Mutating a minibinder against a PadR family regulator

A tyrosine in a loop just past the end of a helix is the most distinctive residue of this site, offering a binder both an aromatic ring and hydrogen-bonding groups. The target is a PadR family transcriptional regulator from Actinomycetota, possibly just one domain of it, and the binder is a helical miniprotein of 76 residues. All structures and effects on binding here are computed estimates that have not been tested experimentally.

Target sequence: MSLRHAALGLLSQEPGSGYDLLKRFKLSMDNVWPATQSQLYGELNKLAAAGLIKASDTGPRGRKEYAITDAGRAELNRWITSPQEDPPIRNAALLRVFLLGHLPPGQARKYLESLLSLAEEEHAHYEQIRDAYDWSDDDDSFFARAVLEQGLRWTRHEIEWATWVIERLDRRGIRRSD

Starting binder: MTVEEALEALVDYVDGQGGKYPHERRDAVFVLGVYKSPHVTEEKRRKYLNEALAKFAEVDDPEFQRLAGLVREAAA

Folding the sequences together gives this model.
């Protein structure tokens, strides 16, 4: 249940309102763990009920202010080192590719082209982030850069893979039409 | 109004449009992060903002254009 731990992570850096956290999610977590406003606020309520964060009514503009508790820090630290709790990865795009034989080859090709285009767009976006920042040597910047590097490598892999599938599909089509 | 505040308003509007503007959202969030970071030079902030504004100008939505105009005014 990583949304709770993403919220704990942000609050461990700095207390803030649900509005502040939503903005910080958009800026730092959107590519890693996207969440809707209602999902985030629902999670904040659960965390407060569990004693992992503390809410007050004294924040700016009458908003609730949240701060991580000692129990919240302990839970965050415990979770970071407990990867065995992670659910299995599921990949809907790979399932769709596995099933493309149910479609005409032209329609299958269009889907593969959309995957390629999306991967190219994502890769260009990660390159833009990489090039925009002067990445500092502190621990947070180091690991943020490591997460970005995974995105760069993953999207490059996706481009190469999708290109390979399209080329093989085209060769297959040429032989079958002959 | 600061560039950051104007960009936040634009992102909030786009988030309310049911995913209609995914590329513009990504660009706006990226530039907002660039403006909030002490690790980006003012020259780069201006560069990325101007690139995003050029793309925003093509959006056929009067409220989007009003909010993008506020960003443009804040940057002037």
């Amino acid at each position: 249940m990583s949304l709770r731990h993403a919220a704990l992570g942000l609050l461990s850096q700095e207390p803030g309102s649900g509005y502040d956290l939503l903005k910080r999610f958009k800026l730092s977590m959107d590519n890693v763990w996207p969440a809707t406003q209602s999902q985030l606020y629902g999670e904040l309520n659960k965390l407060a009920a569990a004693g992992l964060i503390k809410a007050s009514d004294t924040g700016p503009r009458g908003r609730k202010e949240y701060a991580i508790t000692d129990a919240g820090r302990a839970e965050l630290n415990r979770w970071i080192t407990s990867p065995q709790e992670d659910p299995p990865i599921r990949n809907a795009a790979l399932l769709r590719v596995f099933l493309l034989g149910h479609l005409p080859p032209g329609q299958a090709r269009k889907y593969l082209e959309s995957l390629l285009s999306l991967a190219e767009e994502e890769h260009a976006h990660y390159e833009q982030i990489r090039d925009a920042y002067d990445w500092s040597d502190d621990d947070d910047s180091f690991f943020a850069r490591a997460v970005l590097e995974q995105g760069l490598r993953w999207t490059r892999h996706e481009i190469e893979w999708a290109t390979w599938v399209i080329e093989r599909l085209d060769r297959r089509g040429i032989r079958r039409s002959d | 109004m600061t560039v950051e505040e104007a960009l936040e308003a634009l992102v909030d509007y786009v988030d309310g449009q049911g995913g209609k503007y995914p590329h513009e959202r990504r660009d706006a969030v990226f530039v907002l992060g660039v403006y909030k970071s002490p690790h980006v030079t003012e020259e780069k902030r201006r560069k990325y903002l101007n690139e995003a504004l050029a793309k925003f100008a093509e959006v056929d939505d009067p409220e989007f254009q009003r909010l993008a105009g506020l960003v443009r005014e804040a940057a002037a």

The starting design covers two patches. At the first, binder Glu8, Asp12 and Asp15 on helix 1 pair with target Lys23 and Lys26. From helix 2, binder Arg25 pairs with target Asp30, while Val29, Leu32 and Lys36 gather around target Leu27. At the second, helix 2, the following loop and helix 3 of the binder lie along the target from Glu121 to Asp134, a stretch that includes that tyrosine, Tyr133.

Every mutation is in the binder, and each mutant is compared with the reference, meaning the best design up to that point.

The first mutant combines V29M and F30Y on helix 2, and it scores far below the starting design. Originally, binder Val29 rests on target Leu27, and binder Phe30 lies across target Gln128, Ile129 and Ala132. The mutant cannot be placed reliably, so there are no new contacts to inspect. Burying a tyrosine hydroxyl could be costly, but the longer methionine could also be responsible. Neither is kept.

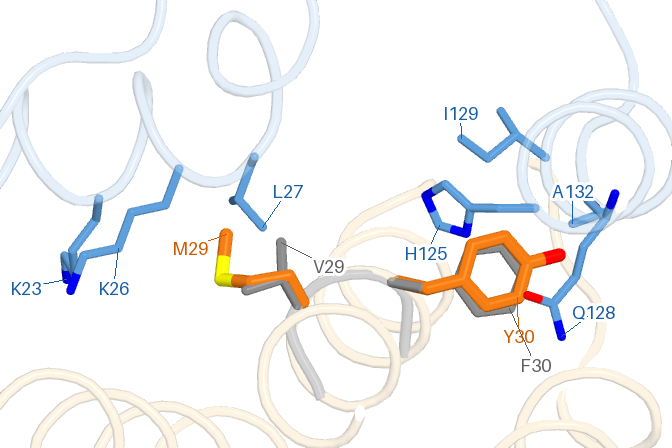
F30Y and V29M overlaid on the reference pose near target Leu27, Gln128, Ile129 and Ala132, with old side chains gray, new ones orange and target residues blue. Throughout, dashed lines are the polar contacts of just the one model drawn; some don't hold up in repeat predictions, and the text doesn't count them.

H23R with V34L, also on helix 2, is predicted to strengthen binding. Binder His23 only grazes target Glu121, whereas the longer, positively charged arginine forms a salt bridge with it. Likewise, valine at 34 hardly reaches target Ala132 and Tyr133, while leucine, a carbon larger, settles against both. Binder Phe30 also gains contact with target His125. Either mutation could account for the gain, and both go into the new reference.

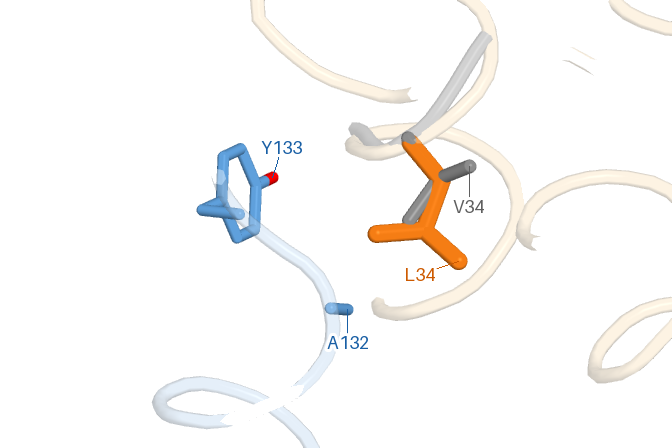
V34L beside target Ala132 and Tyr133.

Pairing R26H on helix 2 with E51Y on helix 3 is expected to reduce affinity sharply. In the reference, binder Arg26 lies against target His125, and binder Glu51 is at the fringe of target Gln128. No dependable complex emerges for the mutant. Losing arginine's reach and charge is a plausible cause, though this pair does not separate that from adding the tyrosine.

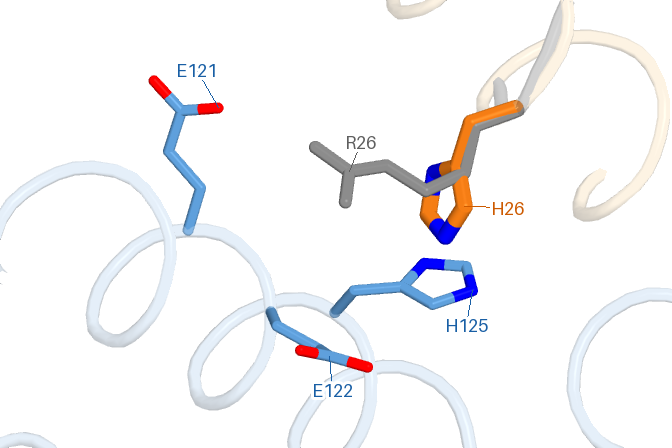
R26H overlaid on the reference pose, with target Glu121, Glu122 and His125.

The mutant carrying D15Y on helix 1 and R26T scores below the reference. Threonine still touches target His125, but tyrosine at 15 trades a salt bridge with target Lys26 for a glancing contact. The salt bridges from binder Asp12 to target Lys26 and from binder Arg25 to target Asp30 also disappear. This suggests a general loosening of the charged patch, to which either mutation might contribute.

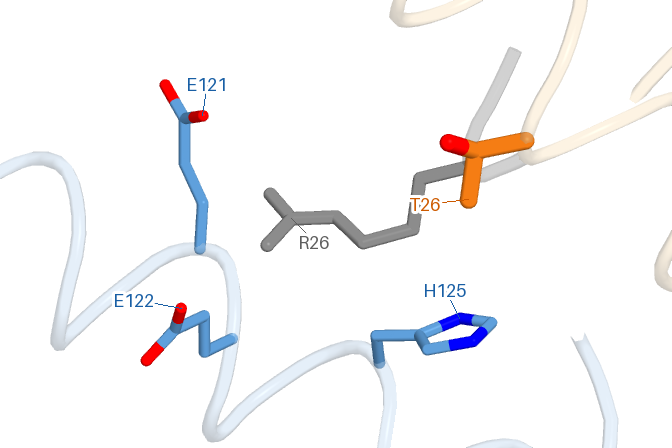
R26T near target Glu121, Glu122 and His125.

R26V on its own is predicted to weaken binding greatly. Where arginine leans on target His125, the short, branched valine leaves the binder with no well-defined placement. This isolates binder Arg26 as important, probably because a long cationic chain suits a spot near the target's glutamates. The contacts do not explain why the mutant with similarly shaped threonine suffers less.

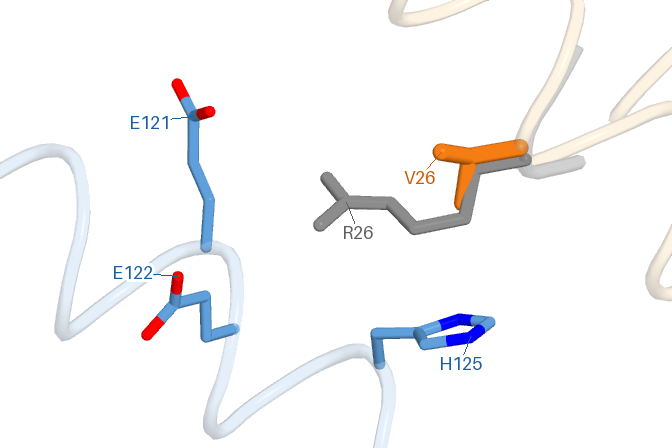
R26V with target Glu121, Glu122 and His125.

With L34A, the design scores below the reference. Alanine loses leucine's contact with target Ala132 and only brushes Tyr133, and binder Tyr48 comes away from target Gln128. Since this is a single mutation, it shows that Leu34 contributes in its own right, presumably by covering nonpolar surface that a methyl group cannot reach.

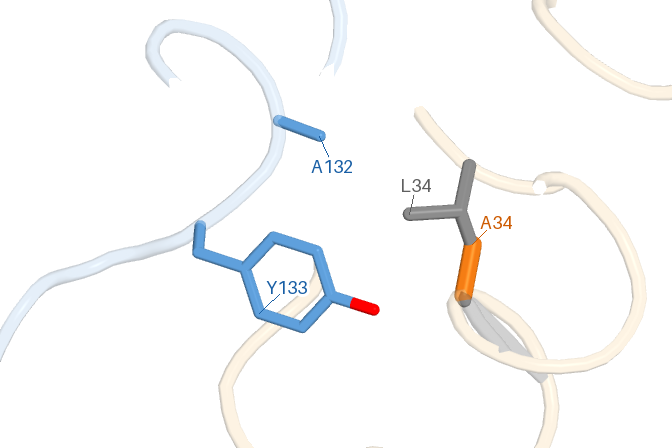
L34A next to target Ala132 and Tyr133.

V29A together with L34D is expected to reduce affinity by a wide margin. The original side chains make nonpolar contacts on separate patches, binder Val29 with target Leu27 and binder Leu34 with target Ala132 and Tyr133. The mutant has no trustworthy bound model. A carboxylate is expensive to strip of water against such a surface, and shortening position 29 may add to the cost.

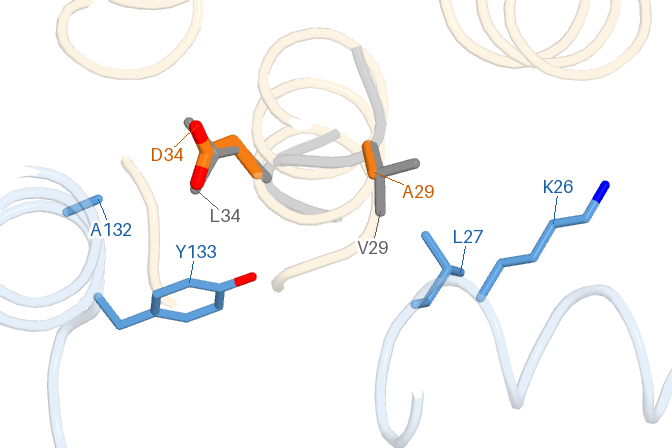
L34D and V29A overlaid on the reference pose, with target Lys26, Leu27, Ala132 and Tyr133.

Combining R23G and G33L on helix 2 is predicted to weaken binding. Glycine at 23 gives up the salt bridge to target Glu121. Leucine at 33 finds target Leu27, but the backbone hydrogen bond that binder Gly33 makes to target Tyr133 is gone, as is the pairing of binder Asp12 with target Lys26. Glycine may be what lets the helix approach Tyr133 closely, although the two effects cannot be separated here.

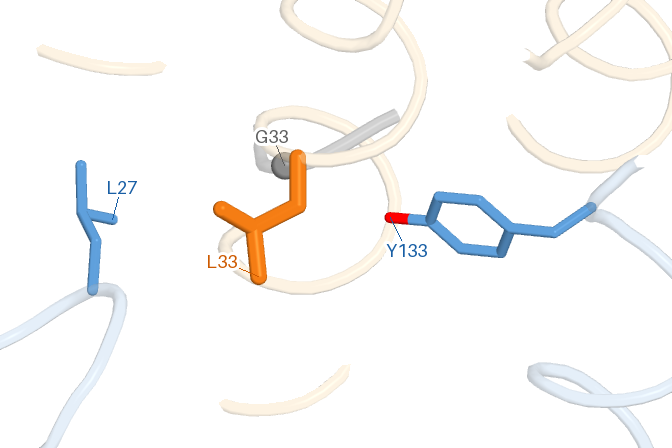
G33L with target Leu27 and Tyr133.

F30M plus E51R scores about level with the reference. Methionine keeps phenylalanine's contacts with target His125, Gln128 and Ile129 but not Ala132, and arginine at 51 turns a marginal contact with target Gln128 into a hydrogen bond. A flexible hydrophobic chain seems able to stand in for the ring, at least in this pairing, though a loss and a gain could be cancelling. The reference stays as it is.

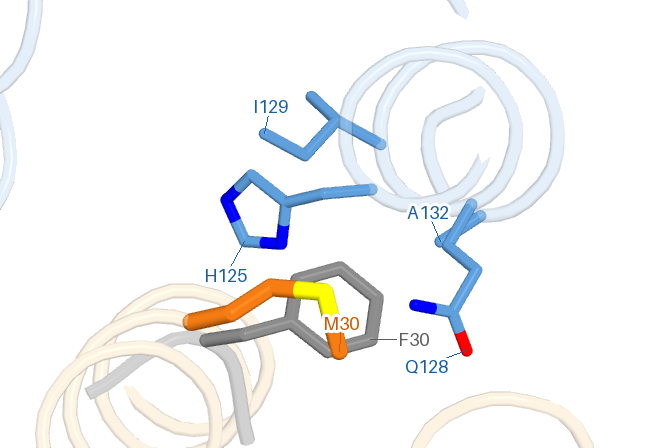
F30M among target His125, Gln128, Ile129 and Ala132.

V40I, in the binder loop between helices 2 and 3, is expected to reduce affinity. Isoleucine sits against target Tyr133 as valine does, and binder Lys44 gains a hydrogen bond to the backbone of target Ala132. However, binder Ser37 leaves Tyr133, and the main-chain hydrogen bond between binder His39 and target Asp134 breaks. The extra carbon probably nudges the loop out of position.

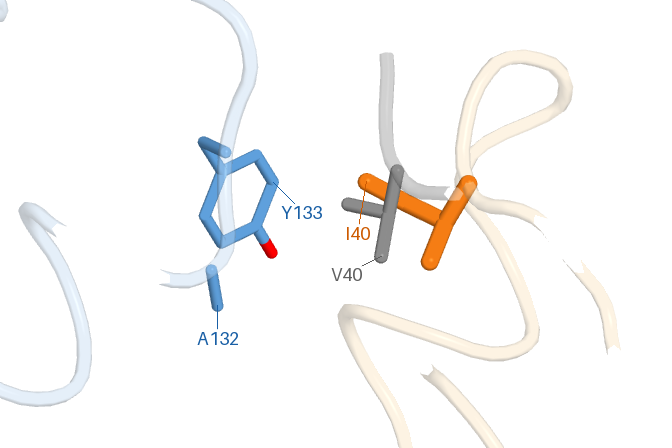
V40I beside target Ala132 and Tyr133.

The single mutant L34W scores far below the reference. Leucine fits against target Ala132 and Tyr133, but with tryptophan no convincing binding mode is found. The likely reason is that the indole is too large for the space. Taken with alanine, this points to a preference for a medium-sized side chain.

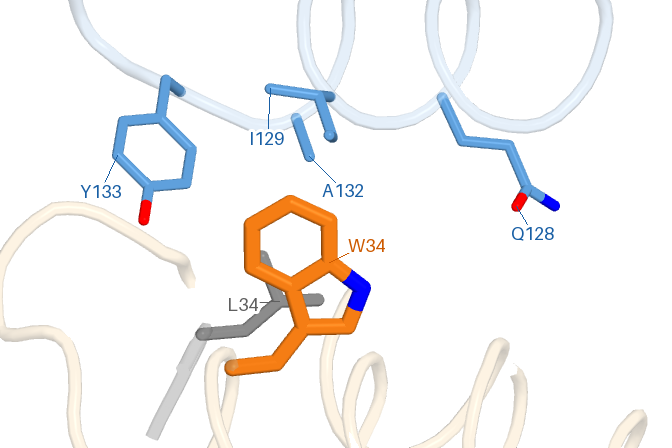
L34W with target Gln128, Ile129, Ala132 and Tyr133.

Back in the loop, V40T is expected to enhance affinity. Threonine is about the size of valine, with a hydroxyl in place of a methyl, and it exchanges packing against target Tyr133 for a hydrogen bond to the backbone of target Ala132. Binder Lys44 also gains a salt bridge to target Asp134. Carbonyls at the end of a helix often lack partners, which may be why a small donor suits this spot better than added bulk. Thr40 joins the reference.

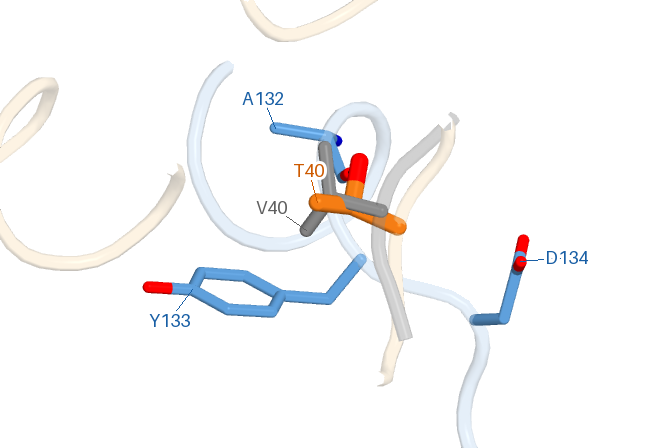
V40T near target Ala132, Tyr133 and Asp134.

Introducing G33Y and L34F side by side is predicted to weaken binding severely. In the reference, both positions engage target Tyr133, Gly33 through its backbone and Leu34 through its side chain. The mutant has no reliable position on the target. Adjacent aromatic rings probably crowd this close approach, consistent with the earlier mutants that enlarge either position.

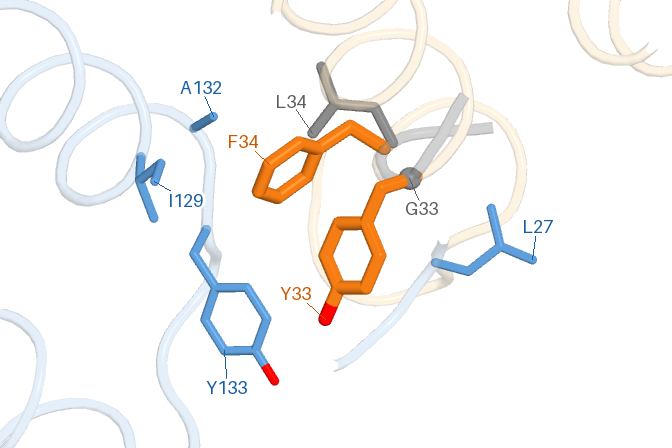
L34F and G33Y with target Leu27, Ile129, Ala132 and Tyr133.

D12M on helix 1, combined with L34H, scores far below the reference. Methionine removes the charge that pairs with target Lys26, and histidine puts a polar ring where leucine covers target Ala132 and Tyr133. The modeled complex is too uncertain to interpret, and either change could be harmful.

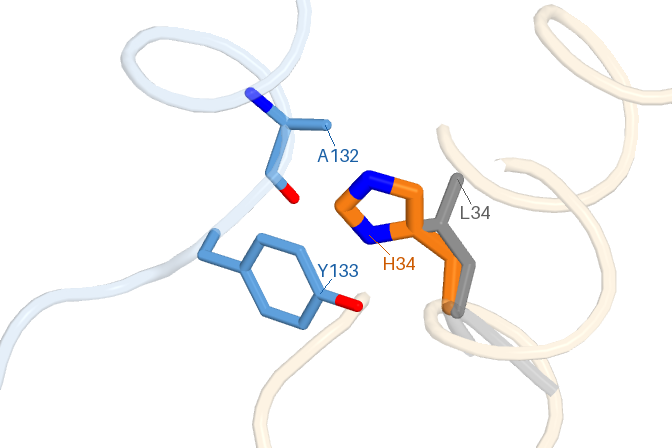
L34H overlaid on the reference pose beside target Ala132 and Tyr133.

D12E and R25K, which both preserve charge, are together expected to reduce affinity greatly. Binder Asp12 and Arg25 form salt bridges with target Lys26 and Asp30, respectively. In the mutant, the glutamate merely skims target Tyr19, and the lysine hardly meets Asp30. Glutamate is longer than aspartate, and lysine lacks arginine's broad guanidinium group, so geometry appears to matter here as well as charge.

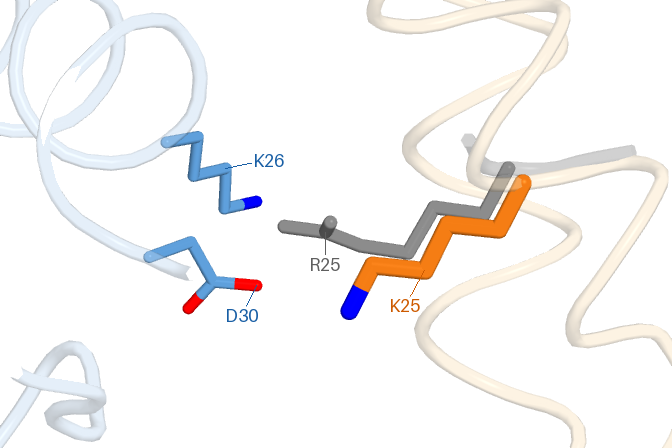
R25K near target Lys26 and Asp30.

E8Y on helix 1 with V29Y on helix 2 leaves predicted binding essentially unchanged. Tyrosine at 8 lies along target Lys23 in place of a salt bridge, and tyrosine at 29 extends valine's contact with target Leu27 to Lys23 and Lys26. Binder Asp12 and Asp15 lose their pairing with target Lys26, while an unfavorable approach of binder Lys36 to target Lys23 also goes away. Added packing and relieved repulsion may offset the lost salt bridges. Neither mutation is carried forward.

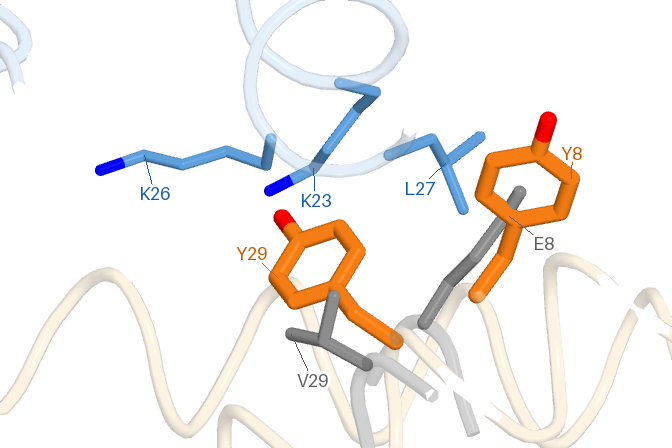
V29Y and E8Y with target Lys23, Lys26 and Leu27.

K36S on helix 2 with K44R on helix 3 scores above the reference. Binder Lys36 touches target Leu27 but holds a positive charge near target Lys23, whereas neutral serine only brushes them. Arginine at 44 retains lysine's contact with target Ala132 and salt bridge to Asp134, though not its hydrogen bond to the backbone of target Asp131. Elsewhere, binder Glu4 now pairs with target Lys23, and binder Glu8 hydrogen-bonds to target Tyr19. Removing the repulsion is a reasonable explanation, but neither mutation is tested alone. Both are kept.

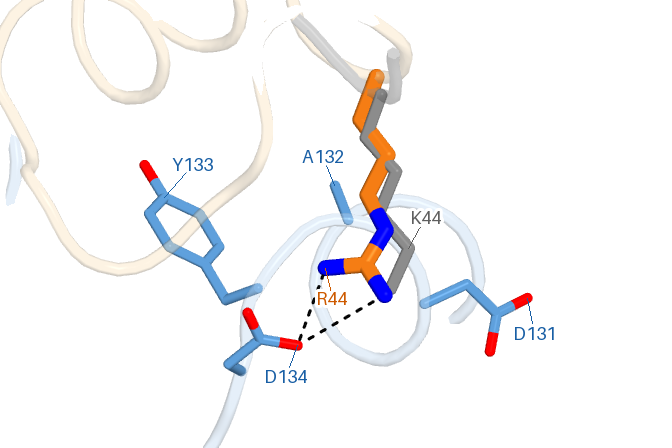
K44R with target Asp131, Ala132, Tyr133 and Asp134.

The best design overall therefore carries H23R, V34L, K36S, V40T and K44R. It scores far above the starting binder, and its interface is predicted with confidence.

Final binder: MTVEEALEALVDYVDGQGGKYPRERRDAVFVLGLYSSPHTTEERRRKYLNEALAKFAEVDDPEFQRLAGLVREAAA

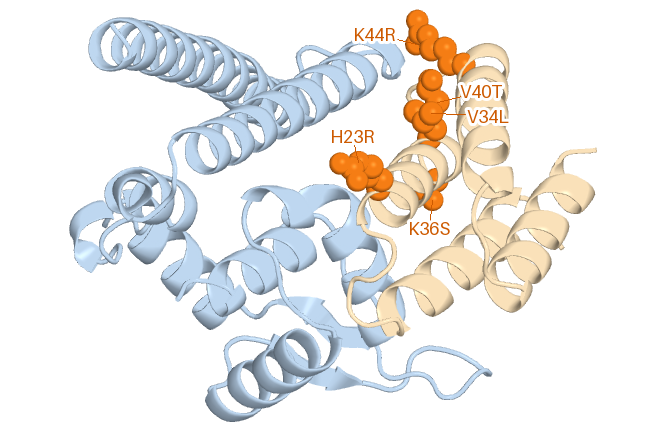
The final complex, with the target pale blue, the binder pale orange and side chains that differ from the start as orange spheres.

At the first patch, the predictions favor an acidic face on binder helix 1, with Glu4 and Glu8 toward target Lys23 and Asp12 and Asp15 toward target Lys26. They also favor binder Arg25 opposite target Asp30, and even charge-preserving swaps at 12 and 25 fare badly when made together. Binder Leu32 covers target Leu27, and a small neutral residue at 36 appears preferable to a lysine near target Lys23.

At the second patch, the favored binder has arginines at 23 and 26, both paired with target Glu121 in the final model, and a hydrophobic residue at 30, phenylalanine or perhaps methionine. Around target Ala132, Tyr133 and Asp134, it has glycine at 33, leucine at 34, a small hydrogen-bond donor at 40 and a positive charge at 44, supported by binder Ser37, His39 and Tyr48. The predictions argue against shortening Arg26, adding bulk at 33 or 40, and replacing Leu34 with something tiny, charged or aromatic.